# Shaping an antibody against a bacterial thioesterase

Our target is 1,4-dihydroxy-2-naphthoyl-CoA hydrolase, a bacterial thioesterase. The site spans its N-terminal strand, a helix and the loop after it, a second loop, and the C-terminal helix.

Here is the target: MAFVYYRTVHFADTDAAGVVYFANLLSICHEAYEASLAATHIALPQFFRSQTVAIPIAHAAIDFFQPLTCGQTLGVHLVPQASAKPSEFVITYQIYGVTHPEAVDARDRPVATATTRHVCINPSLRHRQDLPAAMVHWLNTWAEGA

And here is our starting antibody Fv: VH: QVQLQESGPGLVKPSETLSLTCTVSGFSIKKYFWHWVRQAPGKGLEWLGVILSADITYYNTPFTSRLTISVDTSKNQFSLKLSSVTAADTAVYYCARQYITEFDHWGQGTLVTVSS VL: EIVLTQSPDFQSVTPKEKVTITCRASQSVYNNLHWYQQKPDQSPKLLIKHVSILQSGIPSRFSGSGSGTDFTLTINSLEAEDAATYYCQQGGGSYVTFGQGTKLEIK

Backbone model:
């Protein structure tokens, strides 16, 4: 299955120059990540308050190809990828400007891209652990978009 | 084209079990998530539950003790069983597909009447 | 549980007028808010997905807006065929919920 998060750029997302600040676009990508978890019916408050599972971001990168301004609608395409380590995964984000959301095709070029690397740990013991079953199901659900 | 169709008895006696099947055609039931929704006569839509896989289901709180949703992938079907029914369970029952979080395909609905 | 409250419950409207229906969520639903149209004796039909995206085949007189907890369905220049009951739905988290519905009548 392919996951897309649709998001309108708000004035608060922009800086003094009227364009989206890079940290705010990473925050929008994180909204897409949260929305993709919720779409597989993971209870977000319990997930983020868990005492036995935490999945922090260990690395993030973002590239801009076009400025983004208030009022634009974005389609954030999220594709998780398994890594060689069973405690880790990477998310690739491709962000498109959306004029006709159903008309996004292979000829469209992203206005920005991002990647994040996530590491599953036990926060009390502070060591790596394998992804819980709900996260494996989430990963398998959305990885098909790859 | 994805098509969903509910089937099962239209009349169920009080205290018995309501049993419905949704047949999915045009697409594999192994993909997406599959819901049951009901609507009592003249009332709004009430979500009953979802099946994500054979091992993963979520039920609306009032139904957790009475509701079972299951899937038969070999028949491309998913089913609902609601035990200990009363007149309050009289409704049109819909099956629906969750695409991302929206329900993009619905069955025609089947009326189930709970009556002596 | 996330509660969706629609307003109004009922509205009688003249053709060609603009209609606004609101949906308020008890907590943020992000963009996981969708609108359905249900005509008498029919199944619900997906109208608008992800707040503002028209489903394929839906006329452009329908539009959606909002964010977080406050959402609006707008029908610009109402037509007679738009007489129906409208529902908002959130699909995130463990549970799915629907608004109580808004019935539109023509005249």
């Amino acid at each position: 299955m392919a996951f897309v998060y649709y998001r309108t750029v708000h004035f608060a997302d922009t800086d003094a120059a009227g364009v989206v600040y890079f940290a705010n676009l990473l925050s929008i990508c994180h909204e897409a990540y949260e929305a993709s978890l919720a779409a597989t019916h993971i209870a977000l408050p319990q997930f983020f308050r868990s005492q036995t599972v935490a999945i922090p971001i260990a690395h993030a990168a973002i590239d801009f190809f076009q400025p983004l301004t208030c009022g634009q609608t974005l389609g954030v395409h999220l594709v998780p990828q398994a890594s060689a380590k069973p405690s880790e995964f990477v998310i690739t984000y491709q962000i498109y400007g959306v004029t006709h959301p159903e008309a996004v095709d292979a000829r469209d070029r992203p206005v920005a891209t991002a990647t994040t690397r996530h590491v599953c740990i036990n926060p009390s013991l502070r060591h790596r652990q394998d992804l819980p079953a709900a996260m494996v199901h989430w990963l398998n659900t959305w990885a098909e978009g790859a | 084209q994805v098509q969903l169709q509910e089937s099962g008895p239209g009349l169920v006696k009080p205290s018995e079990t309501l049993s419905l099947t949704c047949t999915v055609s045009g697409f594999s039931i192994k993909k997406y998530f599959w819901h049951w929704v009901r609507q009592a006569p003249g009332k709004g839509l009430e979500w009953l539950g979802v099946i994500l896989s054979a091992d993963i289901t979520y039920y609306n709180t009032p139904f957790t003790s009475r509701l079972t949703i299951s899937v038969d992938t070999s028949k491309n079907q998913f089913s609902l069983k609601l035990s200990s029914v009363t007149a309050a369970d009289t409704a049109v029952y819909y099956c629906a597909r969750q695409y991302i979080t929206e329900f993009d395909h619905w069955g025609q609905g089947t009326l189930v009447t709970v009556s002596s | 549980e996330i509660v969706l409250t629609q307003s109004p419950d009922f509205q009688s409207v003249t053709p060609k007028e603009k209609v606004t229906i609101t949906c308020r969520a008890s907590q943020s639903v992000y963009n996981n808010l969708h609108w359905y149209q249900q005509k008498p004796d029919q199944s619900p039909k997906l109208l608008i997905k992800h707040v503002s995206i028209l489903q394929s085949g839906i006329p452009s007189r329908f539009s959606g807006s909002g964010s977080g907890t406050d959402f609006t369905l707008t029908i610009n220049s109402l037509e007679a065929e738009d007489a129906a009951t409208y529902y908002c739905q959130q699909g995130g988290g463990s549970y799915v919920t629907f608004g109580q519905g808004t019935k539109l009548e023509i005249k």

Every structure and binding effect I describe is a model's prediction, not an experimental finding. Numbering runs sequentially along each chain. Antibody residues are marked VH or VL, and unmarked residues are the target's. Each design is compared with the parent, the best design so far.

## 1. VL position 49

We begin with VL lysine 49 to tyrosine, at a framework position with no lasting target contact. From the prediction, I'd call this a heavy loser for binding. The model cannot place the antibody reliably. Target Glu102 lies nearby, so the positive charge may matter.

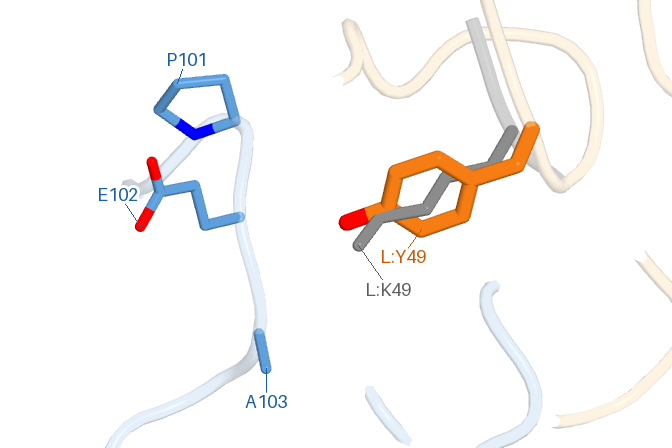
VL lysine 49 to tyrosine, with the old side chain gray, the new one orange, and target Pro101, Glu102 and Ala103 blue. Here and below, any dashes link polar atoms that lie close in one sampled model; some don't hold up in repeat predictions, and the text doesn't count them.

## 2. VH 58 and 98, VL 93

Next come VH tyrosine 58 to asparagine, VH glutamine 98 to phenylalanine and VL glycine 93 to histidine. All three original residues contact His41; the glutamine and glycine also hydrogen-bond to the backbones of Ala39 and Ala38, respectively. The trio appears very detrimental to predicted binding. No dependable pose emerges, perhaps because so much changes around His41.

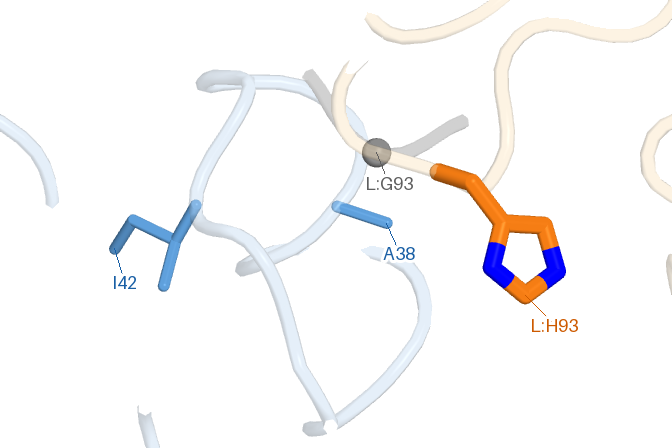
VL glycine 93 to histidine, overlaid on the parent's pose, with Ala38 and Ile42.

## 3. VH 98, VL 30 and 92

Now take VH glutamine 98 to serine, VL tyrosine 30 to lysine and VL glycine 92 to arginine. The glutamine bonds to Ala39 and His41, the tyrosine hydrogen-bonds to Glu34 and rests on Leu44, and the glycine grazes Ala38. With these mutations present, modelled binding appears greatly diminished. The docking is uncertain, and I can't separate their effects.

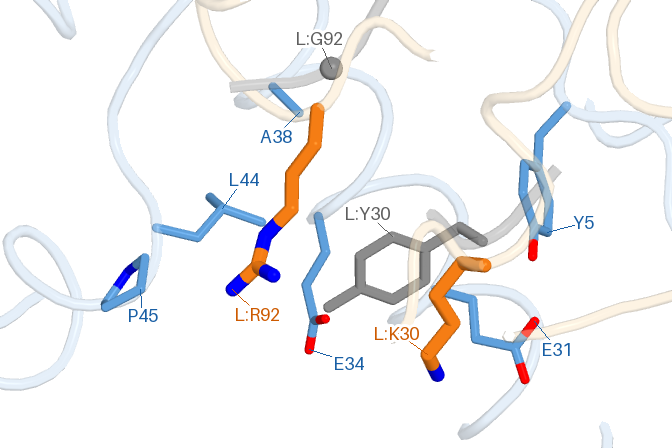
VL tyrosine 30 to lysine and VL glycine 92 to arginine, overlaid on the parent's pose, with Glu34, Ala38 and Leu44.

## 4. VH 35 and 52

Here we have VH histidine 35 to methionine and VH leucine 52 to tyrosine. The histidine brushes His41, while the leucine nestles against Thr40, His41 and His137. Our computational screen predicts much weaker binding. No clear pose survives; possibly tyrosine is too bulky there.

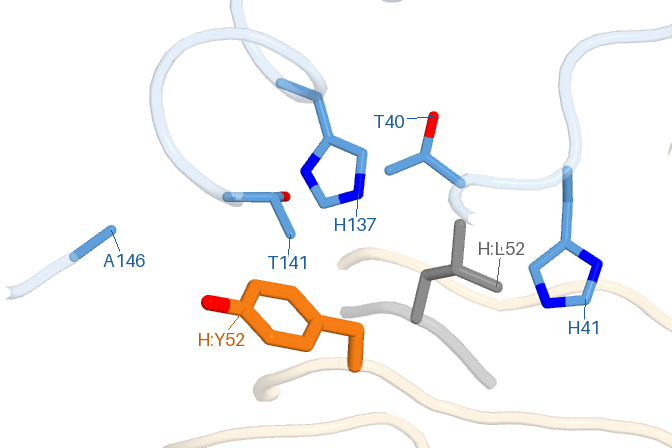
VH leucine 52 to tyrosine, with Thr40, His41 and His137.

## 5. VL position 91

What about VL glycine 91 to asparagine? This CDR-L3 glycine skims Ala38 and His41. With the mutation, the antibody's predicted hold is about unchanged, and we keep the parent. The asparagine only grazes His41, apparently adding little, while VH Lys31 leaves Met1.

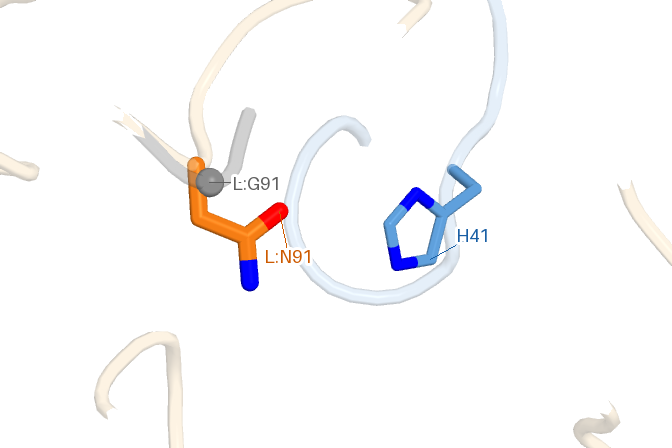
VL glycine 91 to asparagine, with His41.

## 6. VH 100 and 103, VL 93

This design combines VH isoleucine 100 to serine, VH phenylalanine 103 to leucine and VL glycine 93 to asparagine. The isoleucine touches Phe3, the phenylalanine has no steady target partner, and the glycine's backbone bonds to Ala38 and His41. I'd call the combination a big loser for predicted binding.

VH Ser100 still meets Phe3, but VL Asn93 trades both hydrogen bonds for contact with Ala43, and VL His50 loses Tyr6. I suspect glycine permits a backbone shape that asparagine disturbs.

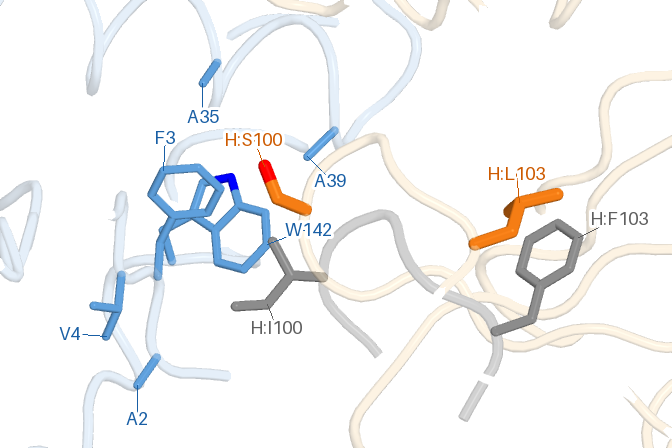
VH isoleucine 100 to serine and VH phenylalanine 103 to leucine, with Phe3, Val4 and Ala39.

## 7. VL position 30

Consider VL tyrosine 30 to arginine alone, replacing the CDR-L1 partner of Glu34 and Leu44. In its presence, computed binding appears sharply diminished. The model finds no convincing placement. Arginine might seem suited to a glutamate, but charge probably cannot replace the ring's fit.

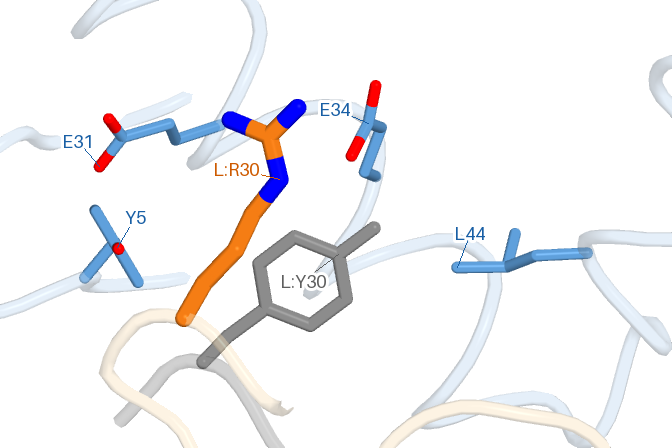
VL tyrosine 30 to arginine, with Glu31, Glu34 and Leu44.

## 8. VH 58, VL 31 and 93

Next are VH tyrosine 58 to leucine, VL asparagine 31 to leucine and VL glycine 93 to alanine. The tyrosine and glycine engage His41; the asparagine touches Tyr5 and hydrogen-bonds to the Tyr6 backbone. The screen predicts a large loss of binding. The pose is unresolved. A leucine side chain cannot bond to Tyr6, which is one possible cause.

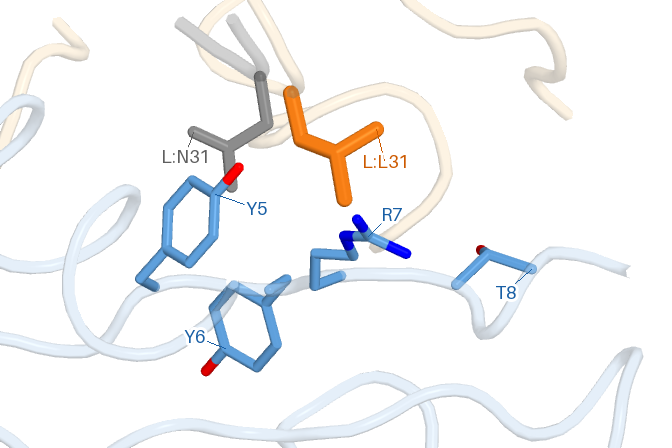
VL asparagine 31 to leucine, with Tyr5 and Tyr6.

## 9. VH 32 and 58, VL 93

Now we have VH tyrosine 32 to tryptophan, VH tyrosine 58 to threonine and VL glycine 93 to asparagine. The first residue lies against Met1, and the others contact His41. With these, the modelled hold loosens greatly. There is no trustworthy pose, though replacing VL Gly93 is a recurring suspect.

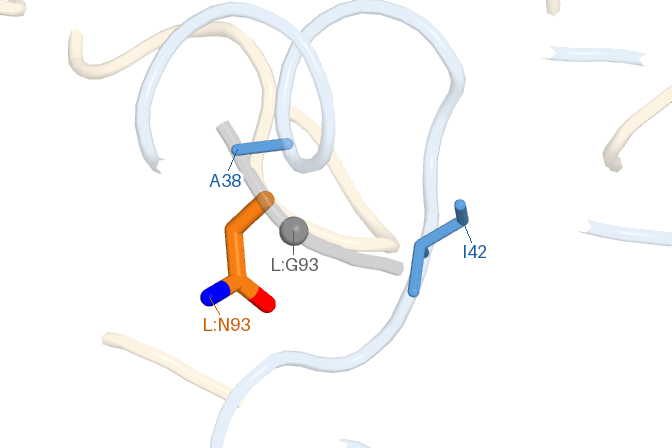
VL glycine 93 to asparagine, with Ala38 and Ile42.

## 10. VH 31, VL 94

Take VH lysine 31 to glutamate with VL serine 94 to phenylalanine. The lysine rests on Met1, and the serine lightly touches His41 and Ala43. I'd call this pair a major loser for predicted binding. Without a settled pose, charge reversal and crowding both remain plausible.

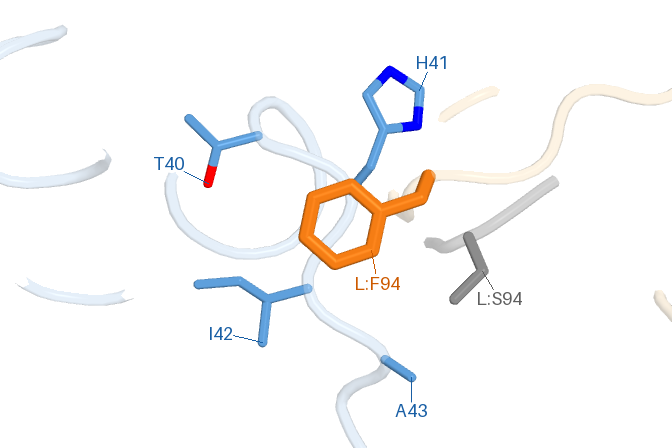
VL serine 94 to phenylalanine, overlaid on the parent's pose, with His41 and Ala43.

## 11. VH 99 and 100

In CDR-H3 come VH tyrosine 99 to arginine and VH isoleucine 100 to tyrosine. The old residues graze Met1 and lean on Phe3, respectively. The pair appears detrimental to modelled binding.

VH Arg99 still grazes Met1, and VH Tyr100 reaches both Phe3 and Val4. Meanwhile VH Phe33 shifts from His137 to Thr141 and Trp142, and VH Lys31 loses Met1. These mixed changes don't explain the decline.

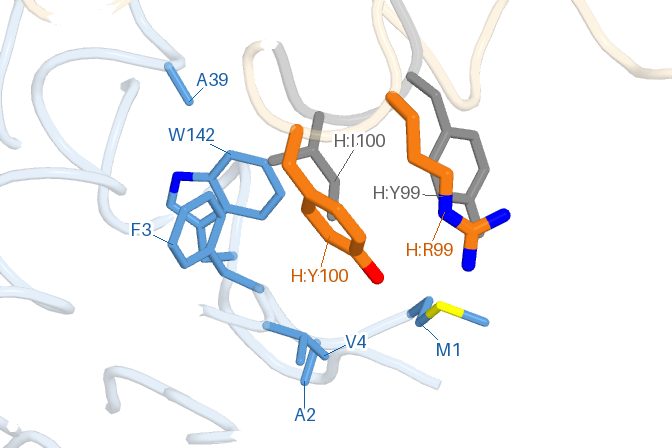
VH isoleucine 100 to tyrosine and VH tyrosine 99 to arginine, with Met1, Phe3 and Val4.

## 12. VH 100, VL 52 and 92

Here are VH isoleucine 100 to glutamine, VL serine 52 to methionine and VL glycine 92 to tyrosine. The isoleucine contacts Phe3, the serine has no steady partner, and the glycine brushes Ala38. In their presence, predicted binding appears enhanced, and this becomes the parent.

VH Gln100 lies against Phe3 and Val4 and hydrogen-bonds to the Val4 backbone. VL Met52 covers Tyr6, Arg7 and Thr8. VL Tyr92 meets Leu44 and takes over the Glu34 hydrogen bond from VL Tyr30. VH Lys31 loses Met1, and VH Leu52 loses His41. An amide suits a strand's exposed backbone, and the larger side chains probably bury more surface, but I can't credit any one mutation.

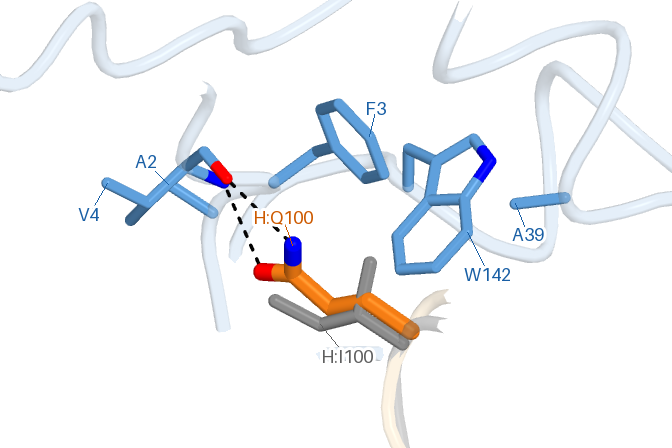
VH isoleucine 100 to glutamine, with Phe3, Val4 and Trp142.

## 13. VH 35, VL 30 and 32

Next come VH histidine 35 to threonine, VL tyrosine 30 to histidine and VL asparagine 32 to phenylalanine. The histidine skims His41, the tyrosine now rests on Glu31, and the asparagine grazes Ala35. Our screen predicts weaker binding.

VL Phe32 gains Ala35 and Ala38, but the other two new residues make no stable contact. VH Gln98 loses its Ala39 bond, and VL Met52 loses Tyr6 and Arg7. Those losses may outweigh the added packing.

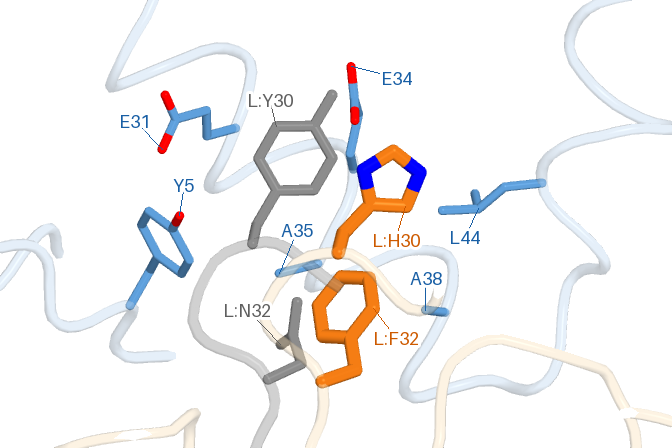
VL asparagine 32 to phenylalanine and VL tyrosine 30 to histidine, with Glu31, Ala35 and Ala38.

## 14. VH 33 and 56, VL 53

Consider VH phenylalanine 33 to leucine, VH isoleucine 56 to proline and VL isoleucine 53 to histidine. The first touches Thr40 and Thr141, the second His137, and the third Tyr6 and Pro101. With these, the predicted hold loosens dramatically. The placement becomes unreliable, perhaps because several hydrophobic contacts change together.

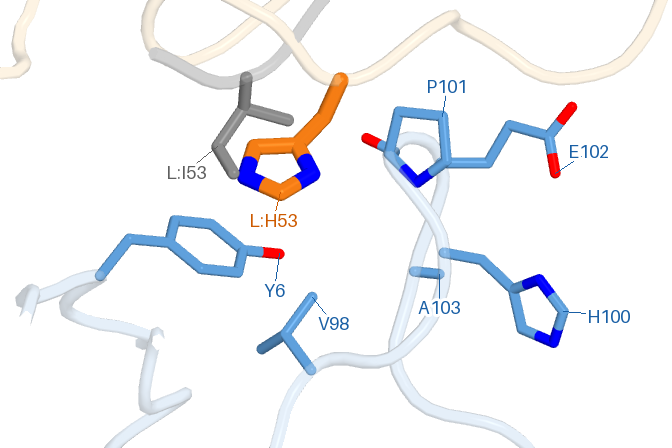
VL isoleucine 53 to histidine, with Tyr6, Val98 and Pro101.

## 15. VL position 31

Now take VL asparagine 31 to serine, at the residue touching Tyr5 and bonding to the Tyr6 backbone. I'd call it a winner for predicted binding, and we carry it forward. Serine keeps the hydrogen bond and gives up Tyr5. A smaller polar group may fit with less strain, though the contacts alone don't explain the gain.

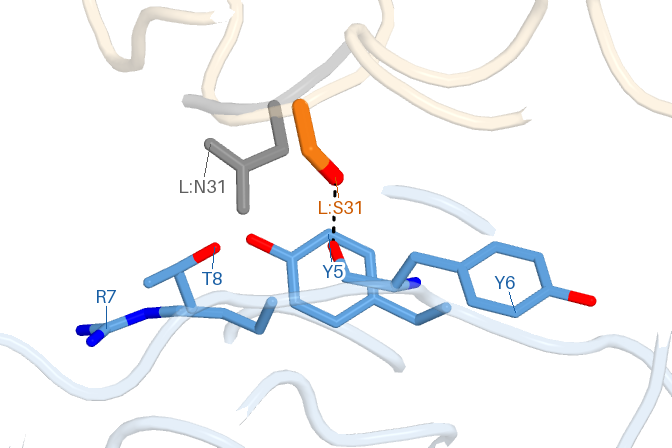
VL asparagine 31 to serine, with Tyr5 and Tyr6.

## 16. VL position 91 again

VL glycine 91 to asparagine returns on this parent, where the glycine just brushes Ala38. It appears largely inconsequential for modelled binding, so the glycine stays. The asparagine grazes His41. VL Leu54 gains a backbone bond to Pro101, VL Tyr92 trades its Glu34 bond for contact with Ala38, and VL Ser94 loses packing against His41 and Ala43. These changes may cancel.

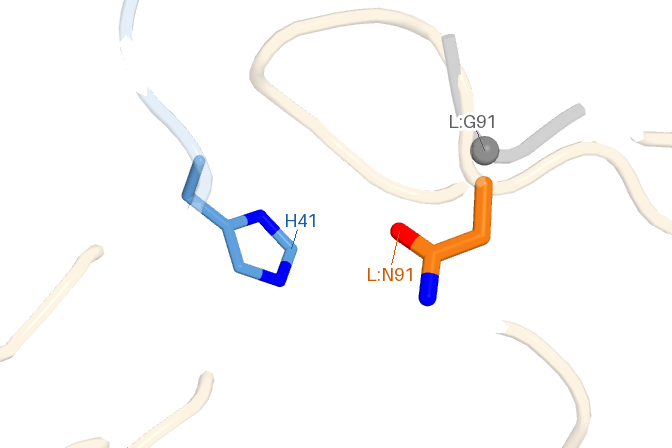
VL glycine 91 to asparagine, with His41.

## 17. VH 98, VL 53

Here we have VH glutamine 98 to threonine and VL isoleucine 53 to phenylalanine. The glutamine hydrogen-bonds to Ala39 and His41; the isoleucine touches Tyr6 and Pro101. With both mutations present, computed binding appears enhanced, and we keep them.

VH Thr98 has no steady target contact, while VL Phe53 spreads across Tyr6, Val98, His100 and Pro101. VH Tyr99 gains a bond to the Ala2 backbone, and VH Phe33 exchanges Thr40 and His137 for Met1 and Trp142. The broader ring may fill its patch better, or threonine may let CDR-H3 resettle; neither is tested alone.

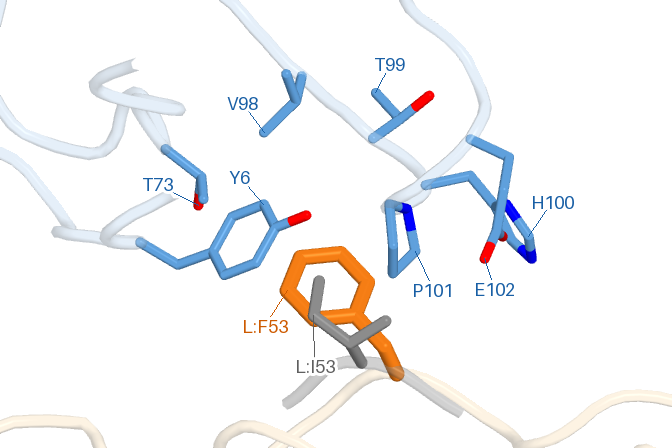
VL isoleucine 53 to phenylalanine, with Tyr6, Val98, His100 and Pro101.

## What this target wants

Design 17 is our best, predicted to bind far better than the start. It carries VH Thr98 and VH Gln100, with VL Ser31, VL Met52, VL Phe53 and VL Tyr92.

Here is its sequence: VH: QVQLQESGPGLVKPSETLSLTCTVSGFSIKKYFWHWVRQAPGKGLEWLGVILSADITYYNTPFTSRLTISVDTSKNQFSLKLSSVTAADTAVYYCARTYQTEFDHWGQGTLVTVSS VL: EIVLTQSPDFQSVTPKEKVTITCRASQSVYSNLHWYQQKPDQSPKLLIKHVMFLQSGIPSRFSGSGSGTDFTLTINSLEAEDAATYYCQQGYGSYVTFGQGTKLEIK

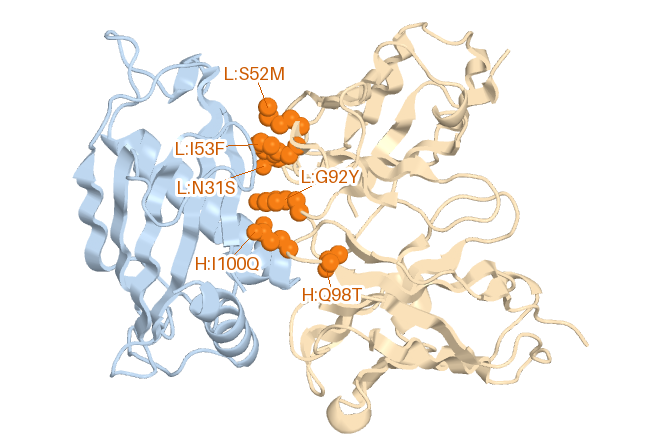
The final complex, with the target pale blue, the antibody pale orange and side chains that differ from the start as orange spheres.

Along the N-terminal strand, the predictions favor polar side chains that reach the backbone: glutamine at VH 100 for Val4, and serine at VL 31 for Tyr6. Around these they favor aromatics: VL Phe53 between Tyr6 and Pro101, VL Tyr30 on Tyr5 and Glu31, and VL Tyr92 on Glu34 and Leu44.

The best model also keeps hydrophobic packing from VH Phe33, VH Leu52 and VH Ile56 on the C-terminal helix, and VH Tyr58 on His41. VL Lys49 and VH Lys31 form salt bridges with Glu102 and Glu144, respectively.

The predictions argue against tyrosine at VL 49 and arginine at VL 30. They also discourage replacing VL Gly93 or adding bulk at VH 52 and VL 94, although that evidence comes only from combined mutations.